Binder variants against a bacterial 4Fe-4S Mo/W bis-MGD-type domain-containing protein

The target was a bacterial 4Fe-4S Mo/W bis-MGD-type domain-containing protein, or possibly one domain of it. Its site combined exposed strands, a cysteine-bearing loop and a hydrophobic helix face, with several arginines and a lysine among them.

Target sequence: MKELTCIVCPNGCVLHVEGEPGSFKVTGNQCKRGADFAAAEMTHPVRSVCSTAATVFPDVPVIPVRVSKEIPKERIFDVMEEINKIVVSERVKRGTVLIKDVLGLGADVIATSSILSEQE

Starting design, an 85-residue minibinder: GRRWRVFFVDVKTKRVLAEEVVEEPAEVPEDAVFRILSDDLVEAAYRVSLRLHEERGLPPNYLIMKFLDSHAREGRRIAQEIANQ

All structures and binding outcomes described here were predicted by computation, not measured. Each mutant was made from the running best, initially the starting design, and compared with it.

1. Binder Asp40, a first-helix residue that formed a salt bridge with target Arg94, was changed to Leu. The edit was predicted to be harmful, and the mutant could not be placed reliably on the target. Leucine cannot pair with arginine, so the lost charge was the likely cause.

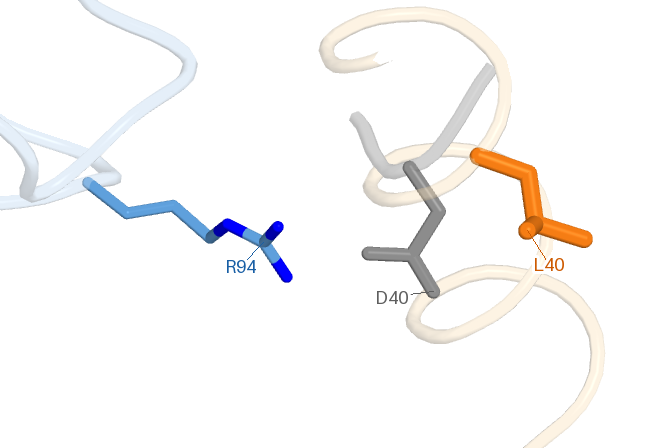
Asp40 to Leu, overlaid on the earlier pose near target Arg94, with the old side chain gray, the new one orange and the target blue. Here and below, any dashes link polar atoms that lie close in one sampled model; some don't hold up in repeat predictions, and the text doesn't count them.

2. Binder Ile82 to Asp changed a second-helix residue that rested against target Lys73, Ile76 and Phe77. This was predicted to be very harmful. No dependable complex emerged, perhaps because such a short side chain held its charge against a largely nonpolar patch.

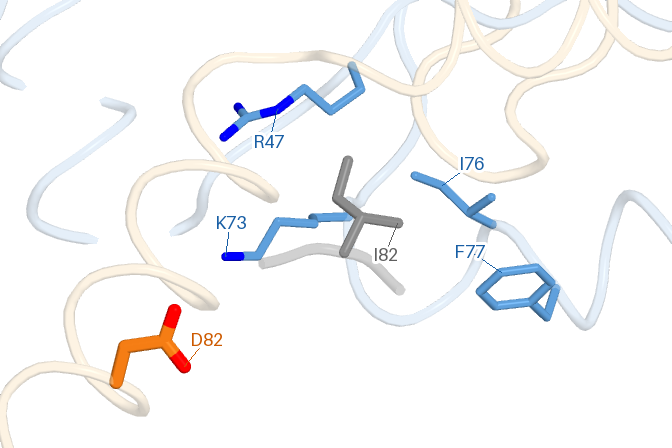
Ile82 to Asp, overlaid on the earlier pose, with target Arg47, Lys73, Ile76 and Phe77.

3. This mutant combined binder Asn61 to Asp and Ile78 to Arg. Asn61, in a loop, had grazed target Thr52 and Asn84, while Ile78, in the second helix, had grazed target Ile7 and Arg47. The pair was predicted to be severely harmful and left the binding arrangement uncertain. Repulsion between the new arginine and target Arg47 was plausible, but neither edit was tested alone.

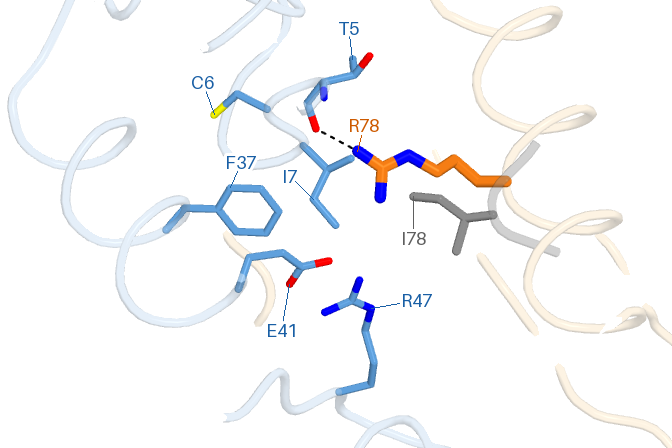
Ile78 to Arg, with target Ile7, Phe37, Glu41 and Arg47.

4. Binder Ile82, seated on target Lys73, Ile76 and Phe77, was changed to Glu. The prediction was that this was harmless, with about the same standing as the running best. Glu82 kept contact with target Lys73 and formed a salt bridge with Arg47, although binder Glu43 and Glu81 lost polar contacts. One carbon longer than aspartate, glutamate probably reached a compensating charge that the shorter acid could not.

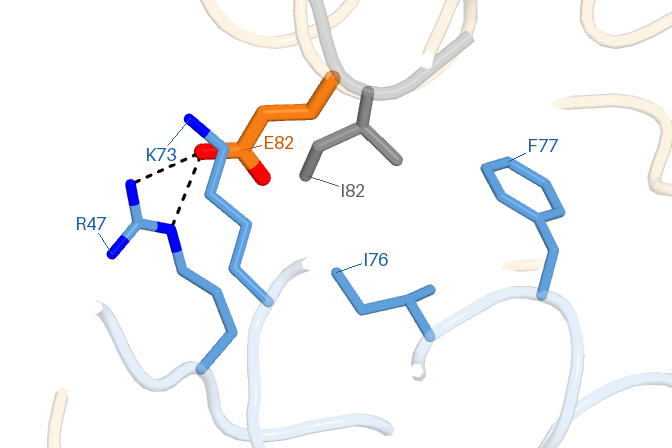
Ile82 to Glu, with target Arg47, Lys73, Ile76 and Phe77.

5. Binder Glu43 to Lys reversed the charge of a first-helix residue that hydrogen-bonded to target Ser113. A harmful effect was predicted, and no trustworthy pose was obtained. The positive charge may have been unwelcome on a helix facing target Arg66 and Arg94.

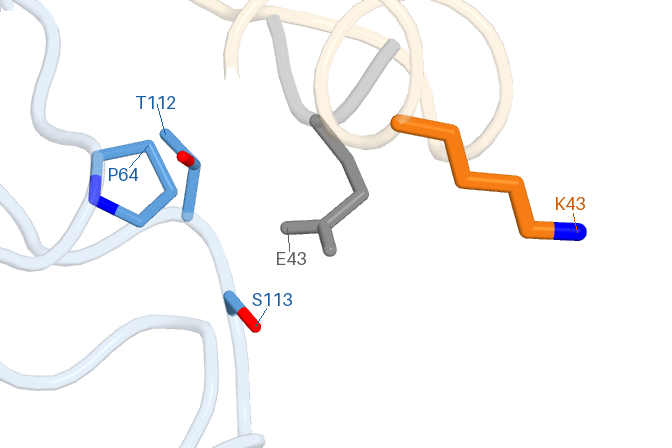
Glu43 to Lys, overlaid on the earlier pose, with target Pro64, Thr112 and Ser113.

6. Binder His71 to Ile came with Glu74 to Thr. His71, in a loop, had touched target Ile7 and hydrogen-bonded to the Cys9 backbone; Glu74, in the second helix, had lain against target Thr5 and Ile7. Together the edits were predicted to be harmless, without improving the design. Ile71 only skimmed the target, Thr74 retained target Thr5, and binder Arg2 met target Pro10. The histidine's hydrogen bond therefore seemed dispensable here.

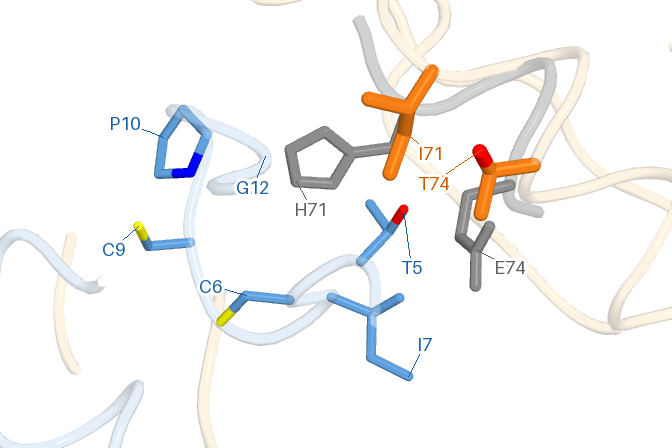
His71 to Ile and Glu74 to Thr, with target Thr5, Ile7, Cys9 and Pro10.

7. Binder Phe67 to Val shrank a third-strand residue that leaned on target Ile7. It was predicted to be neutral. Val67 made no lasting contact and binder His71 lost its hold, but binder Arg2 and Phe34 reached target Pro10 and Arg33, respectively, possibly offsetting those losses.

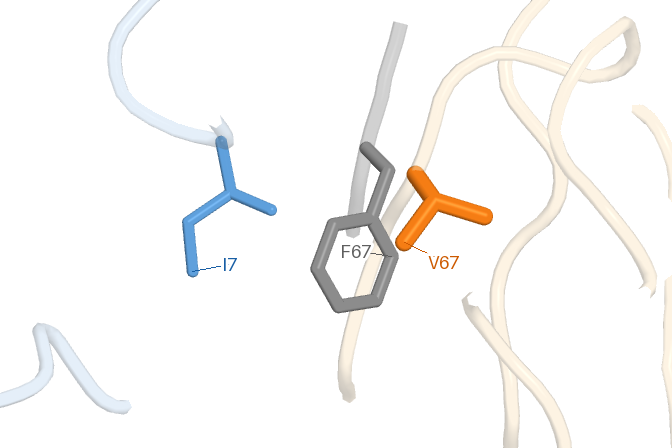
Phe67 to Val, with target Ile7.

8. Binder Lys66, a third-strand residue with no consistent target contact, was changed to Ile. The edit was predicted to be very helpful, and this mutant became the running best. Ile66 only brushed target Cys50, while binder Met65 gained contact with target Arg47 and binder Leu68 left target Cys9. These small shifts did not explain so large a gain. Isoleucine favors strands, so it may have steadied the segment where binder Ile64 paired with the target backbone.

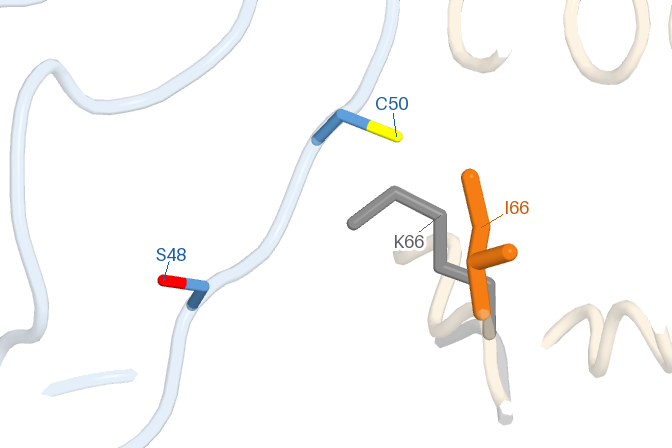
Lys66 to Ile, with target Ser48 and Cys50.

9. Binder Lys14 to Arg was paired with Asp39 to Glu. Lys14, in the second strand, had rested on target Phe77; Asp39, in the first helix, had formed salt bridges with target Arg66 and Arg94. The combination was predicted to be harmless but no better, and was not kept. Arg14 stayed on Phe77, and Glu39 bridged to Arg66 while still touching Arg94. Conserving the charges probably preserved most of their roles.

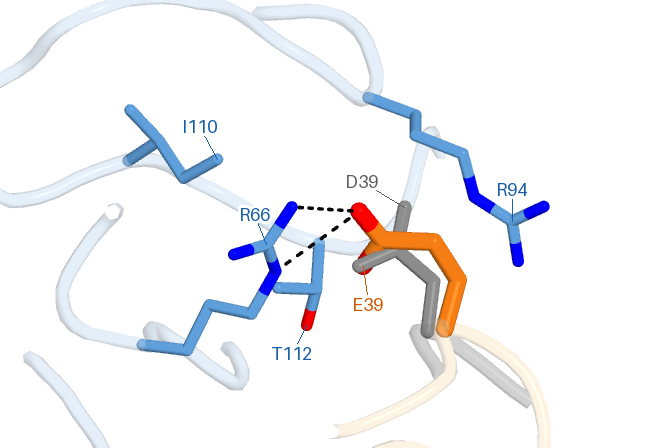
Asp39 to Glu, with target Arg66, Arg94 and Thr112.

10. Binder Arg35 to His altered a loop residue that formed a salt bridge with target Glu70 and a backbone hydrogen bond to Ser48. Little change was predicted, so the running best stood. His35 kept the backbone bond, hydrogen-bonded to Glu70 and nestled against target Val8, Phe37 and Val46, which apparently made up for the salt bridge.

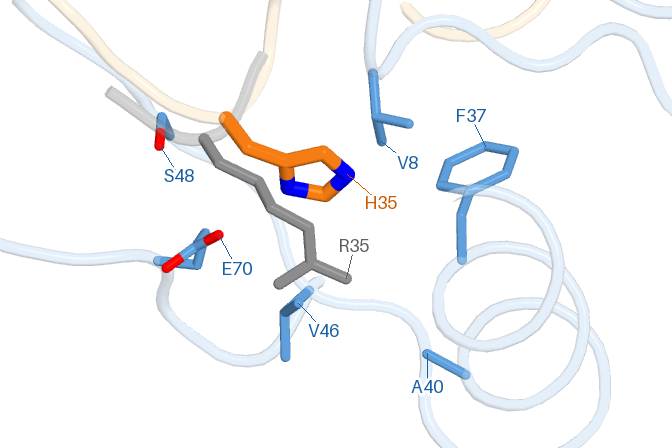
Arg35 to His, with target Val8, Phe37, Val46, Ser48 and Glu70.

11. This mutant carried binder Arg35 to Asn and Glu81 to Tyr. Arg35 had paired with target Glu70, and Glu81, in the second helix, with target Lys73. The edits were predicted to be harmful and were dropped. Asn35 hydrogen-bonded to the backbone of target Val46 and Ser48, but Tyr81 found no stable partner and the binder's third strand lost some packing. Giving up both salt bridges may have been costly, though the edits' effects could not be separated.

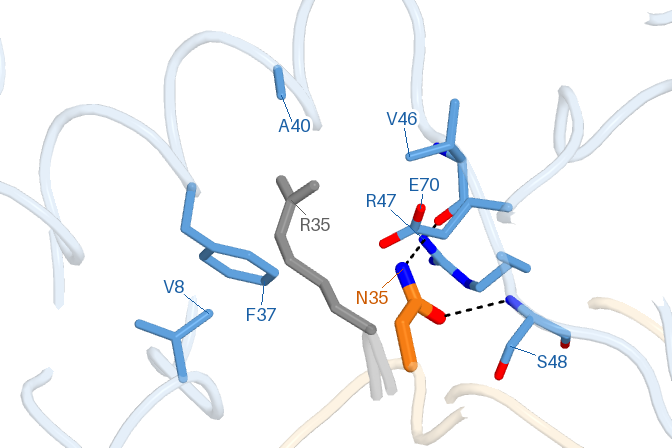
Arg35 to Asn, with target Val46, Arg47, Ser48 and Glu70.

12. Binder Val33 to Asp accompanied Glu43 to Asn. Val33, in a loop, had contacted target Val8, and Glu43 had hydrogen-bonded to target Ser113. Predicted to be helpful, both edits entered the running best. Asn43 hydrogen-bonded to the side chain and backbone of target Thr112. Asp33 made only glancing contact, but neighboring Phe34 paired its backbone with target Val8 and settled against Cys9 and Pro10. The gain could have come from the amide's bonds, a better-seated loop, or both.

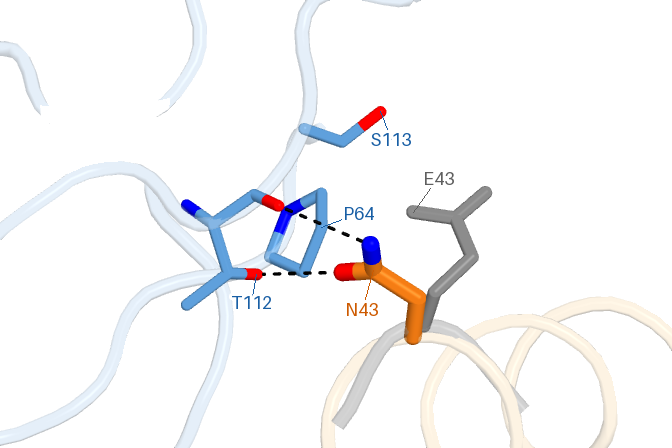
Glu43 to Asn, with target Pro64, Thr112 and Ser113.

13. Binder Asn61, lightly touching target Ser51, Thr52 and Asn84, was changed to Leu. This was predicted to be harmless, with no advantage to carry forward. Leu61 packed against Thr52, a contact that seemed to add little.

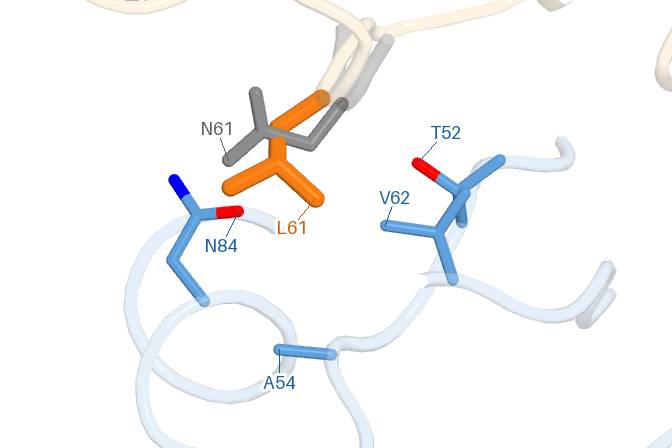
Asn61 to Leu, with target Thr52, Ala54, Val62 and Asn84.

14. Binder Val9 to Ile was made alongside Tyr62 to Met. Val9, in the first strand, had just reached target Phe77, and the loop backbone at Tyr62 had hydrogen-bonded to target Ser51. The pair was predicted to be helpful and joined the running best. Both positions kept the same contacts, while some packing elsewhere was lost, so the contacts offered no explanation and neither edit could be credited alone.

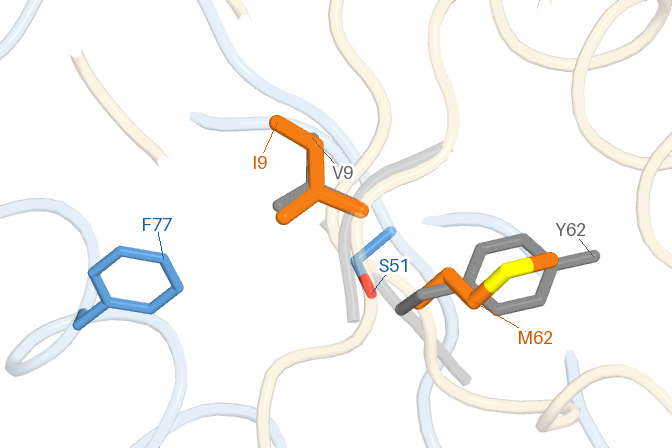
Tyr62 to Met and Val9 to Ile, with target Ser51 and Phe77.

15. Binder His71 to Ala was combined with Ile82 to Leu. His71 had engaged target Ile7 and Cys9, and Ile82 had covered target Lys73, Ile76 and Phe77. This combination was predicted to be harmful and was set aside. Ala71 retained only Ile7, and Leu82 only Phe77. Since an earlier design tolerated losing His71, leucine's different shape was a reasonable suspect, but alanine could also have contributed.

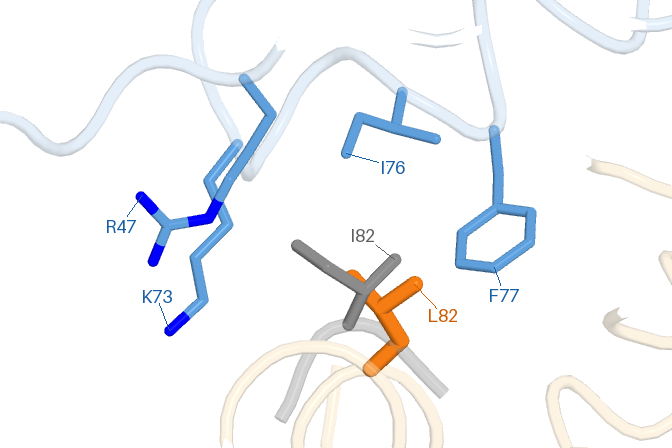
Ile82 to Leu, with target Arg47, Lys73, Ile76 and Phe77.

16. Binder Ile36 to Val came with Leu68 to Arg. Ile36, in a loop, had skirted target Ser48 and Glu70; Leu68, in the third strand, had sat on target Pro10. A harmful result was predicted, and neither edit was kept. Val36 remained peripheral and Arg68 touched target Cys9 and Pro10, but binder Ala32 and Phe34 lost their backbone hydrogen bonds to target Arg33 and Val8. Either edit may have unsettled that binder loop.

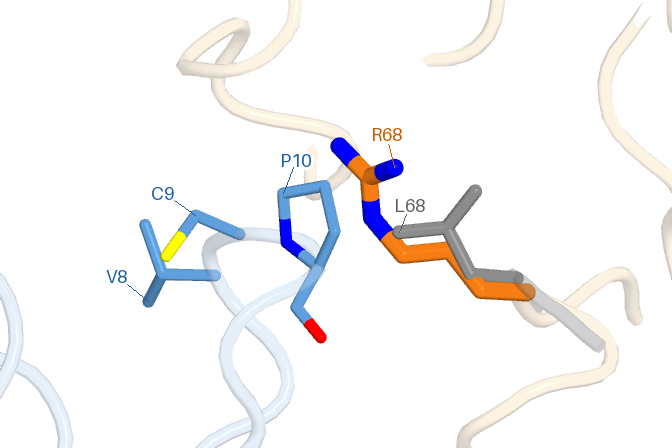
Leu68 to Arg, with target Val8, Cys9 and Pro10.

The best design overall was mutant 14, carrying Val9 to Ile, Val33 to Asp, Glu43 to Asn, Tyr62 to Met and Lys66 to Ile. It was predicted to be far better than the start, and its interface was modelled with confidence.

Final sequence: GRRWRVFFIDVKTKRVLAEEVVEEPAEVPEDADFRILSDDLVNAAYRVSLRLHEERGLPPNMLIMIFLDSHAREGRRIAQEIANQ

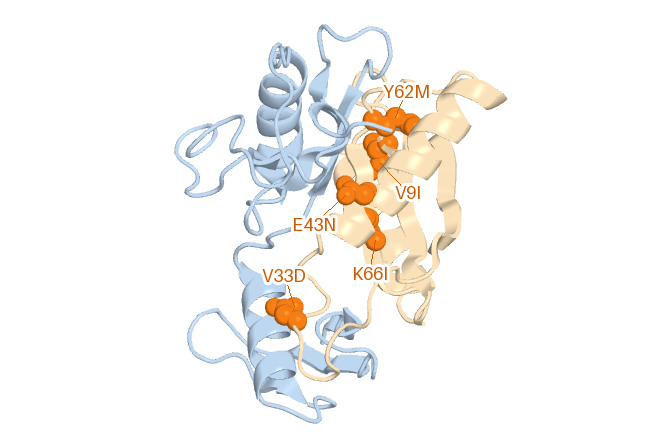
The final complex, with the target pale blue, the binder pale orange and the side chains that differ from the start as orange spheres.

Overall, the predictions favored a hydrophobic binder strand, with Ile64 pairing with the backbone of target Cys50 and Leu63 lying against target Val49, Ile76, Phe77 and Met80. Isoleucine in place of lysine at binder position 66 gave the only gain traceable to a single edit. Isoleucine also suited binder position 82 against the target's hydrophobic helix face, although glutamate was tolerated.

On the binder's first helix, the predictions favored acids at 39 and 40, near target Arg66 and Arg94, while Val42 and Tyr46 supplied packing that was never varied. Binder Asn43, bonding to target Thr112, was favored together with Asp33, as was Ile9 together with Met62. The best model also kept binder Phe34 against target Val8, a hydrogen-bond donor at binder position 35 facing target Glu70, and binder Glu81 paired with target Arg47 and Lys73.

In the binder, the predictions argued against Leu40, Lys43 and especially Asp82. They strongly disfavored Asp61 with Arg78, and also disfavored Asn35 with Tyr81, Ala71 with Leu82, and Val36 with Arg68, each judged only as a pair.